User: The target is an aldo/keto reductase from Nostocaceae.

Target sequence: MSKPLGYFTSTMPGDGSYLDELQQQYGSTFEQLNKVEKLLLLQNIAQTLLGAEINVIGSTVSAEAISTVSPIIQGLYKRVTLTDLLGLAEALVNQLKYQQ

Starting minibinder: SNPVLDKILDKLGTLEDLYWYMVNFANAGEALKGYKMMMAETEKTKARINELYSLMQEAARDFLRAYKEGDKKAAKEYIRQFDSLFAQLHKVN

Predicted starting complex, target first:
């Protein structure tokens, strides 16, 4: 069962924040956005978070991370279903939320 | 040169491995460029970011040419060129 944005963020219904405006427009669980629209949002959010992290850790640590991830990405593309990729994305987001 | 990258490139034995490394590196470069542009406060800074990113894109295109020709040595050199520009982009304030 889907949970509203306030469960995952500091947003409170009626607080006037941008996320509050969005959930009023598209639903508290963003149910009025279709799959492509949600995937475009996820893609852009991931790119923003990635750029911010690279800026913190620098080029050397980034080079090592790319080396580790490149073969994993190839395997994911060839050997994992789209449904399981969504499950993996959910797991990664949960882990990143608590990494500091 | 970057000794960490040199070790990584020495372990990438095939053109396919080099290709996927460059693809993921280019994605990281695009992410860094986007973030730097969001944080830039002056037009001079924005112009420098765009200049560096344009040179990075050129190195990536040169990589693709070397890859299609089967030239592993040249392909690795273009990854090193991309890395050098990436490090310069990272230092932009």
């Amino acid at each position: 069962m889907s949970k509203p944005l306030g469960y995952f963020t500091s947003t409170m219904p009626g607080d006037g924040s941008y996320l509050d405006e969005l959930q009023q427009q598209y639903g508290s669980t963003f149910e009025q956005l279709n799959k492509v629209e949600k995937l475009l949002l996820l893609q852009n959010i991931a790119q923003t978070l990635l750029g911010a992290e690279i800026n913190v850790i620098g080029s050397t640590v980034s080079a090592e991370a790319i080396s580790t991830v490149s073969p994993i990405i190839q395997g994911l593309y060839k050997r994992v279903t789209l449904t399981d990729l969504l499950g993996l994305a959910e797991a990664l987001v949960n882990q990143l939320k608590y990494q500091q | 040169s970057n000794p960490v990258l040199d070790k990584i490139l020495d372990k990438l034995g095939t053109l396919e491995d080099l290709y996927w490394y460059m693809v993921n590196f280019a994605n990281a470069g695009e992410a860094l460029k986007g973030y730097k542009m969001m944080m830039a406060e002056t037009e001079k800074t924005k112009a420098r970011i765009n200049e560096l990113y344009s040179l990075m894109q050129e190195a990536a295109r040169d990589f693709l040419r070397a890859y299609k020709e089967g030239d592993k040595k040249a392909a690795k050199e273009y990854i090193r060129q991309f890395d050098s520009l990436f490090a310069q982009l990272h230092k932009v304030n």

Reply: All structures and binding outcomes here are computed predictions, not measurements.

User: How would Glu30Thr with Ala31Asp change the interaction with the target? On binder helix 2, Glu30 grazes target Gln47 and Ala31 rests against target Leu50.

Reply: It is predicted to weaken it greatly, so the starting design remains the current lead. No reliable bound arrangement emerges. A charge beside the hydrophobic leucine may be costly, but the mutations' effects cannot be separated.

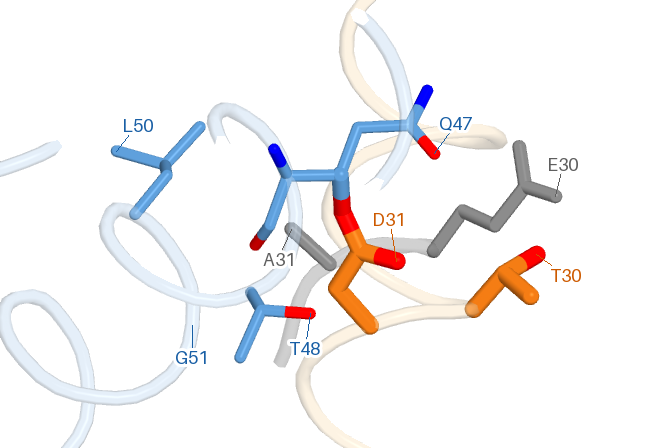
Ala31Asp and Glu30Thr near target Gln47 and Leu50, with old side chains gray, new ones orange and target residues blue. The close-ups each come from a single predicted structure, whose polar contacts are dashed; some don't hold up in repeat predictions, and the text doesn't count them.

User: Characterise the binding outcome of Phe25Gln, on helix 2, where the ring touches target Ile66.

Reply: Predicted binding is essentially unchanged, and Phe25 stays. Glutamine still reaches Ile66, and binder Asn24 joins it, perhaps offsetting contacts that binder Tyr21 loses with target Ala63 and Ser67.

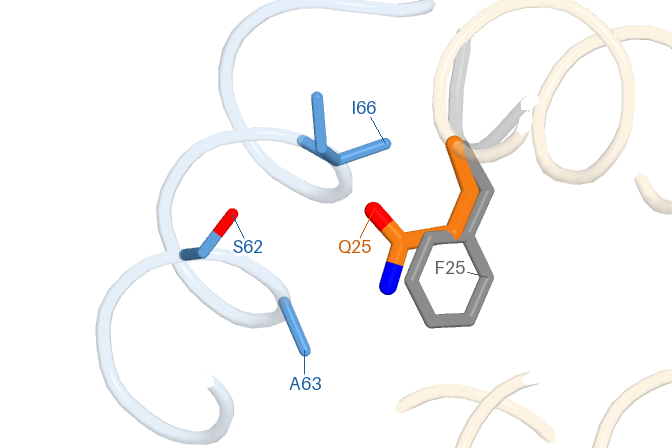
Phe25Gln beside target Ser62, Ala63 and Ile66.

User: Is Tyr21Phe an improvement or a regression? This helix 2 tyrosine lies against target Ile66 and Ser67 and hydrogen-bonds to the backbone of target Ala63.

Reply: A predicted improvement, making this mutant the current lead. Phenylalanine gives up the hydrogen bond but keeps the packing. Binder Asn2, Ile8 and Phe25 gain contacts with target Thr60, Glu64 and Ala63, respectively, so removing the hydroxyl may let the helices settle together better.

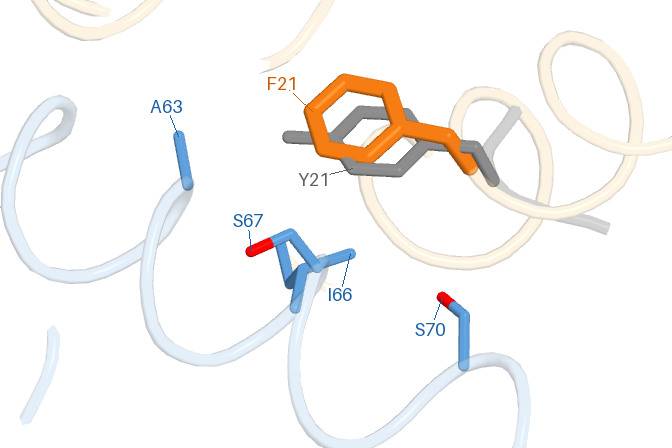
Tyr21Phe beside target Ala63, Ile66 and Ser67.

User: Suppose Phe86Leu were introduced on helix 4, where the ring meets target Ile54 and Ser59. What would happen to binding?

Reply: It is expected to weaken, so Phe86 stays. Leucine retains Ser59 but loses Ile54, probably because it is too short to span both.

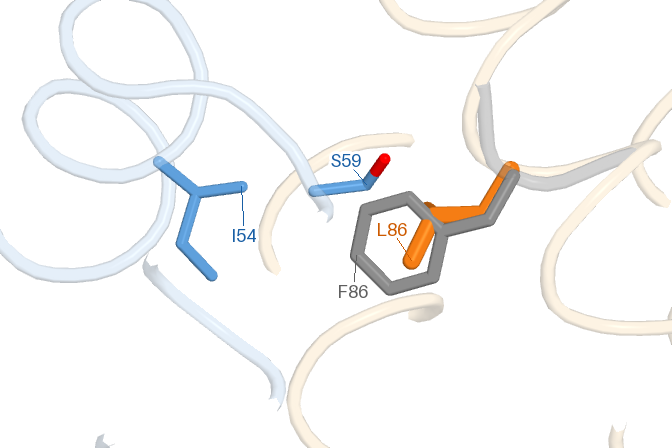
Phe86Leu with target Ile54 and Ser59.

User: Quick question: does Val4Thr with Phe86His make it bind better? Val4, on helix 1, touches target Thr60 and Glu64, while Phe86 spans target Ile54 and Ser59.

Reply: No, modelled binding is worse, and neither is kept. Threonine preserves valine's contacts, whereas histidine loses Ile54. That echoes Phe86Leu, although either mutation could contribute.

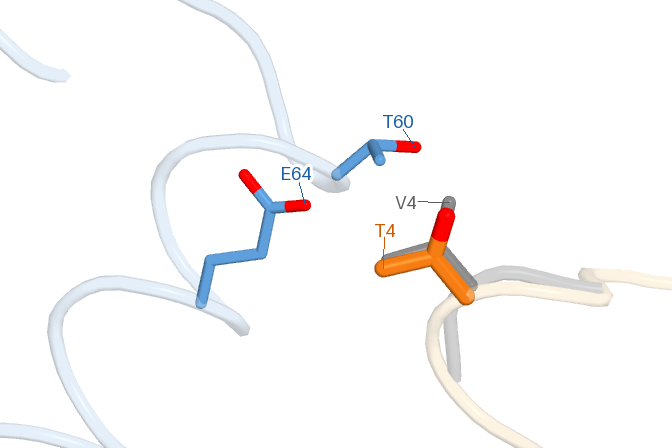
Val4Thr with target Thr60 and Glu64.

User: How would Val4Ala with Phe21Tyr change the interaction? Val4 sits against target Thr60 and Glu64, and Phe21 against target Ile66 and Ser67.

Reply: It would weaken it sharply in the prediction, so both are dropped. The mutant cannot be placed on the target with confidence. Restoring the hydroxyl reverses an earlier gain, and alanine may give helix 1 less support.

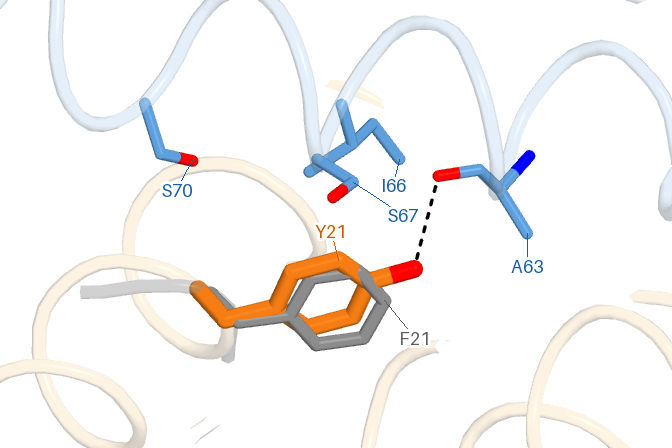
Phe21Tyr near target Ala63, Ile66 and Ser67.

User: Characterise the outcome of Ala87Ile, at a helix 4 position that only brushes target Ser59.

Reply: Computed binding is about the same, and Ala87 stays. Isoleucine also scarcely reaches Ser59, suggesting that its extra bulk falls outside the interface.

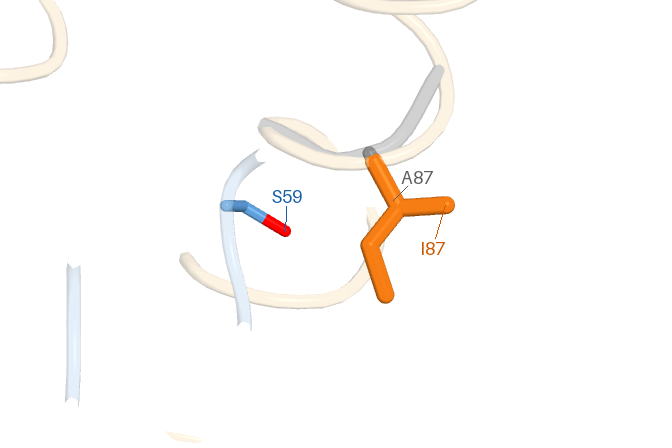
Ala87Ile near target Ser59.

User: Is Ile8Val an improvement or a regression over the current lead? Ile8, on helix 1, contacts target Ala63, Glu64 and Ser67.

Reply: A predicted regression, so Ile8 stays. Valine holds only Ser67, and binder Phe25 also loses target Ala63. Isoleucine's extra carbon apparently helps fill the space between the helices.

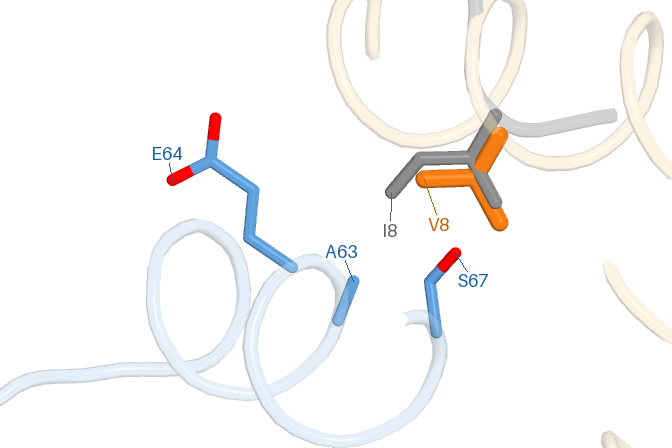
Ile8Val with target Ala63, Glu64 and Ser67.

User: Suppose Phe21Leu and Glu30Gly were introduced. What would happen? Phe21 leans on target Ile66 and Ser67, while Glu30 skims target Gln47.

Reply: Binding is expected to weaken, and neither is adopted. Leucine hardly reaches the ring's partners, glycine remains peripheral, and binder Ile8 loses target Ala63 and Glu64. Poorer packing or glycine's flexibility within a helix may outweigh gains elsewhere, including a salt bridge from binder Glu16 to target Lys78.

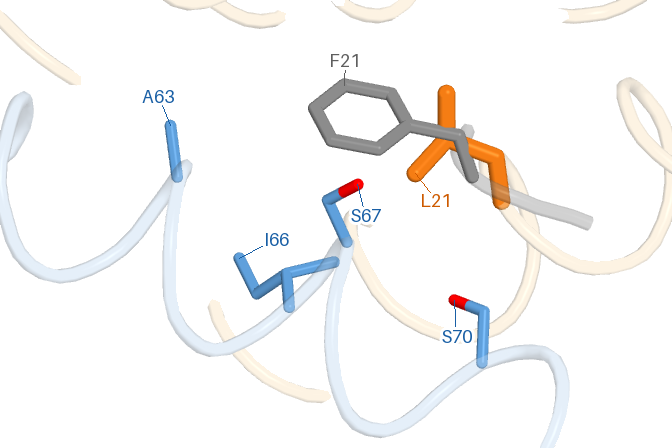
Phe21Leu near target Ile66, Ser67 and Ser70.

User: Quick question: does Ala31Glu improve binding? In the current lead, Ala31 nestles against target Gln47 and Leu50.

Reply: No, predicted binding is worse, so Ala31 stays. Glutamate hydrogen-bonds to Gln47 but loses Leu50. Together with the mutant carrying Asp31, this suggests that a small nonpolar residue suits the spot better than an acid.

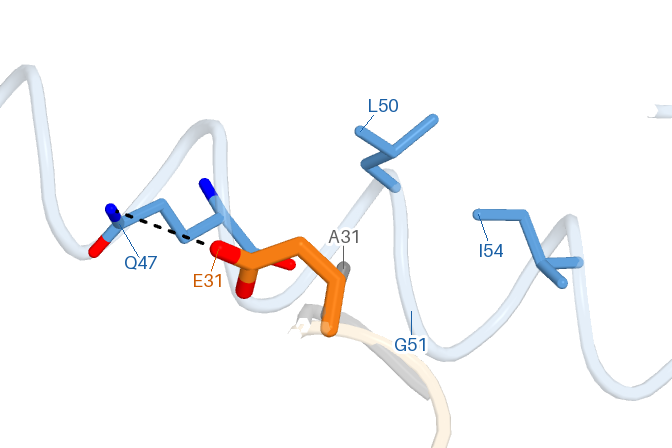
Ala31Glu beside target Gln47 and Leu50.

User: How would Phe25Trp change the interaction? Phe25 now touches target Ala63 and Ile66.

Reply: It is predicted to strengthen it, and this mutant becomes the current lead. Tryptophan keeps both contacts and extends to target Ser59 and Ser62, while binder Asn24 and Ala28 meet target Ile66. The larger ring probably helps by covering more of the target helix.

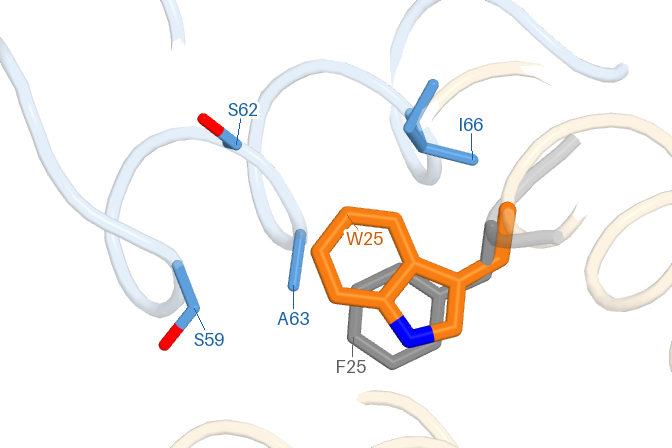
Phe25Trp with target Ser59, Ser62, Ala63 and Ile66.

User: Characterise the outcome of Asn24Asp with His90Val. Asn24, on helix 2, touches target Ile66 and hydrogen-bonds to target Ser70. His90, on helix 4, contacts target Asn55 and Gly58, hydrogen-bonding to the former's backbone.

Reply: Modelled binding improves, and both join the current lead. Aspartate keeps asparagine's contacts and adds packing against Ser70, which gains a hydrogen bond from the backbone of binder Trp20. Valine makes only glancing contact. A closer fit around Ser70 may explain the gain, but neither mutation is tested alone.

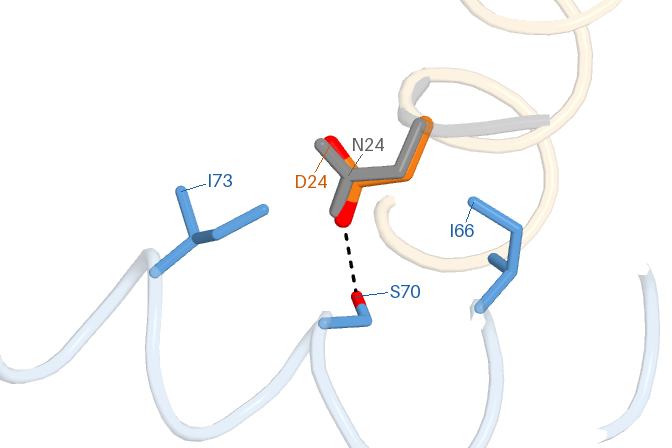
Asn24Asp near target Ile66, Ser70 and Ile73.

User: Is Phe21Tyr with Asn27Pro an improvement or a regression? Phe21 contacts target Ile66 and Ser67, and Asn27 now only grazes target Gln47.

Reply: A large predicted regression, so neither is kept. Tyrosine regains its hydrogen bond to target Ala63, but binder Ile8, Asp24 and Trp25 all lose contacts. Proline, just brushing target Leu50, lacks a backbone amide hydrogen and may distort helix 2, compounding the hydroxyl's likely cost.

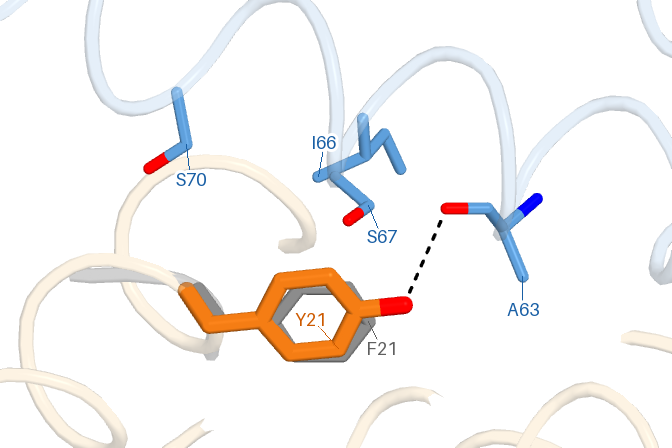
Phe21Tyr with target Ala63, Ile66 and Ser67.

User: Suppose Trp25Tyr and Gly34Asn were introduced on helix 2. What would happen? Trp25 covers target Ser59, Ser62, Ala63 and Ile66, while Gly34 has no consistent partner.

Reply: Binding is expected to improve, and both enter the current lead. Tyrosine keeps Ala63 and Ile66 and hydrogen-bonds to the Ser59 backbone, while asparagine hydrogen-bonds to target Gln47. Either bond could help, as could replacing a flexible glycine.

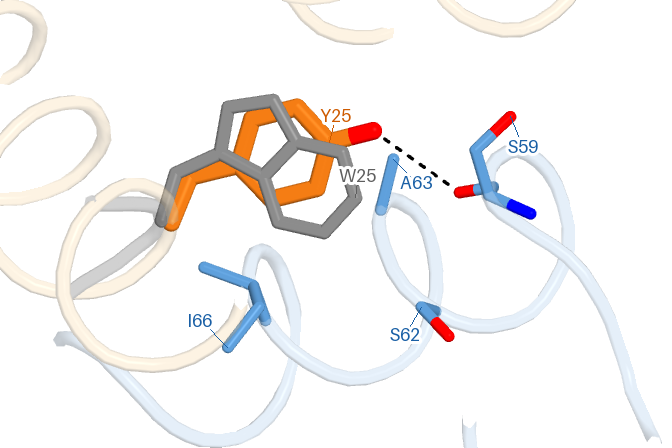
Trp25Tyr beside target Ser59, Ala63 and Ile66.

User: Quick question: does Phe86Tyr make it bind better? Phe86 still rests on target Ile54 and Ser59.

Reply: No, computed binding is far worse, so Phe86 stays. Tyrosine keeps both contacts and hydrogen-bonds to target Ser62, but binder Tyr25 loses its bond to Ser59 and binder Ile8 loses target Glu64. The added hydroxyl may crowd this patch.

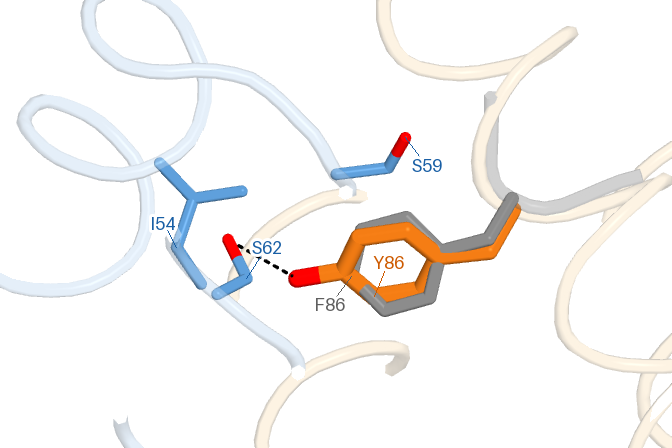
Phe86Tyr with target Ile54, Ser59 and Ser62.

User: How would Tyr25Leu change the interaction? Tyr25 bonds to the backbone of target Ser59 and lies against target Ala63 and Ile66.

Reply: It is predicted to weaken it, so Tyr25 stays. Leucine retains only Ile66, which binder Asp24 no longer touches. The shorter reach and missing hydroxyl probably account for the loss.

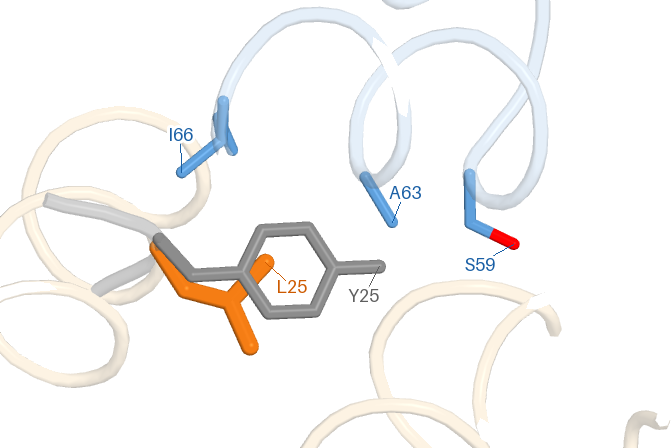
Tyr25Leu near target Ser59, Ala63 and Ile66.

User: Characterise the outcome of Ala28His with Val90His. Ala28, on helix 2, lightly contacts target Ile54 and Ile66, and Val90 now sits against target Gly58.

Reply: Predicted binding is severely impaired, and both are dropped. His28 meets target Leu50, Ile54 and Ile66 and hydrogen-bonds to target Ser62, while His90 regains its bond to target Asn55. However, binder Ile8, Phe21 and Asp24 lose packing, so bulk at position 28 may wedge the helices apart, though its effect is not isolated.

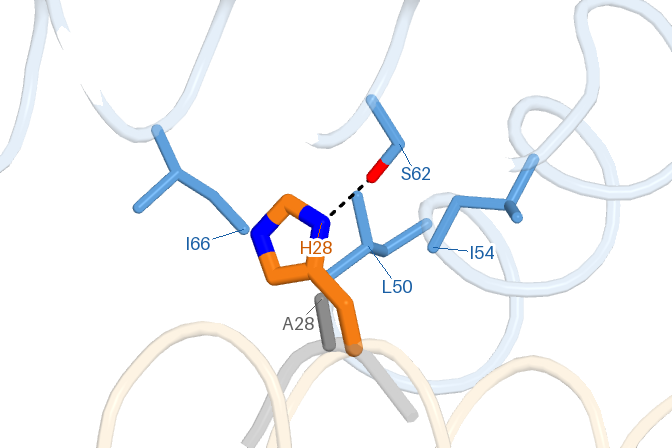
Ala28His among target Leu50, Ile54, Ser62 and Ile66.

User: Which design is best overall, and what does this target want from a binder?

Reply: The best carries Tyr21Phe, Asn24Asp, Phe25Tyr, Gly34Asn and His90Val. It is predicted to bind far better than the start, with a confidently modelled interface.

Final sequence: SNPVLDKILDKLGTLEDLYWFMVDYANAGEALKNYKMMMAETEKTKARINELYSLMQEAARDFLRAYKEGDKKAAKEYIRQFDSLFAQLVKVN

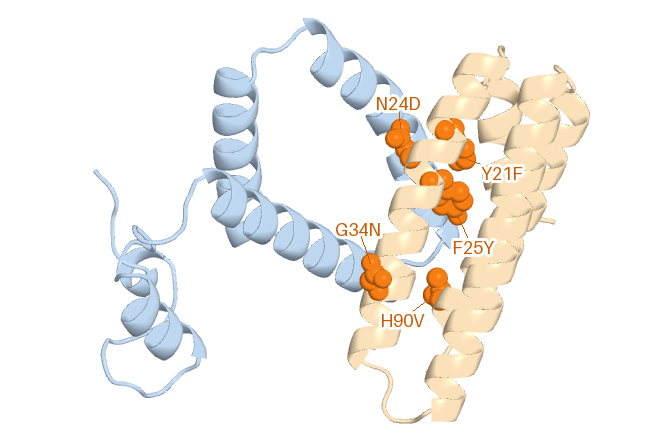
The final complex, with the target pale blue, the binder pale orange and side chains that differ from the start as orange spheres.

The predictions favor nonpolar packing along the target helix from Ser59 to Ser67, supplied by binder Val4, Ile8, Phe21 and a far-reaching aromatic at position 25, either tryptophan or tyrosine. Binder Phe86 bridges target Ile54 and Ser59, while small Ala31 fits against target Leu50. Binder Trp20, Leu32, Tyr35 and Lys36 also make contacts, but are never varied.

Polar partners for target Ser70 and Gln47, here binder Asp24 and Asn34, appear favorable, though each arrives with another mutation. The predictions disfavor shorter side chains at binder positions 8 and 86, ring hydroxyls at 21 and 86, acids at 31, and possibly proline at 27 or bulk at 28. They also tend to go against a new hydrogen bond when it comes at the cost of the surrounding fit.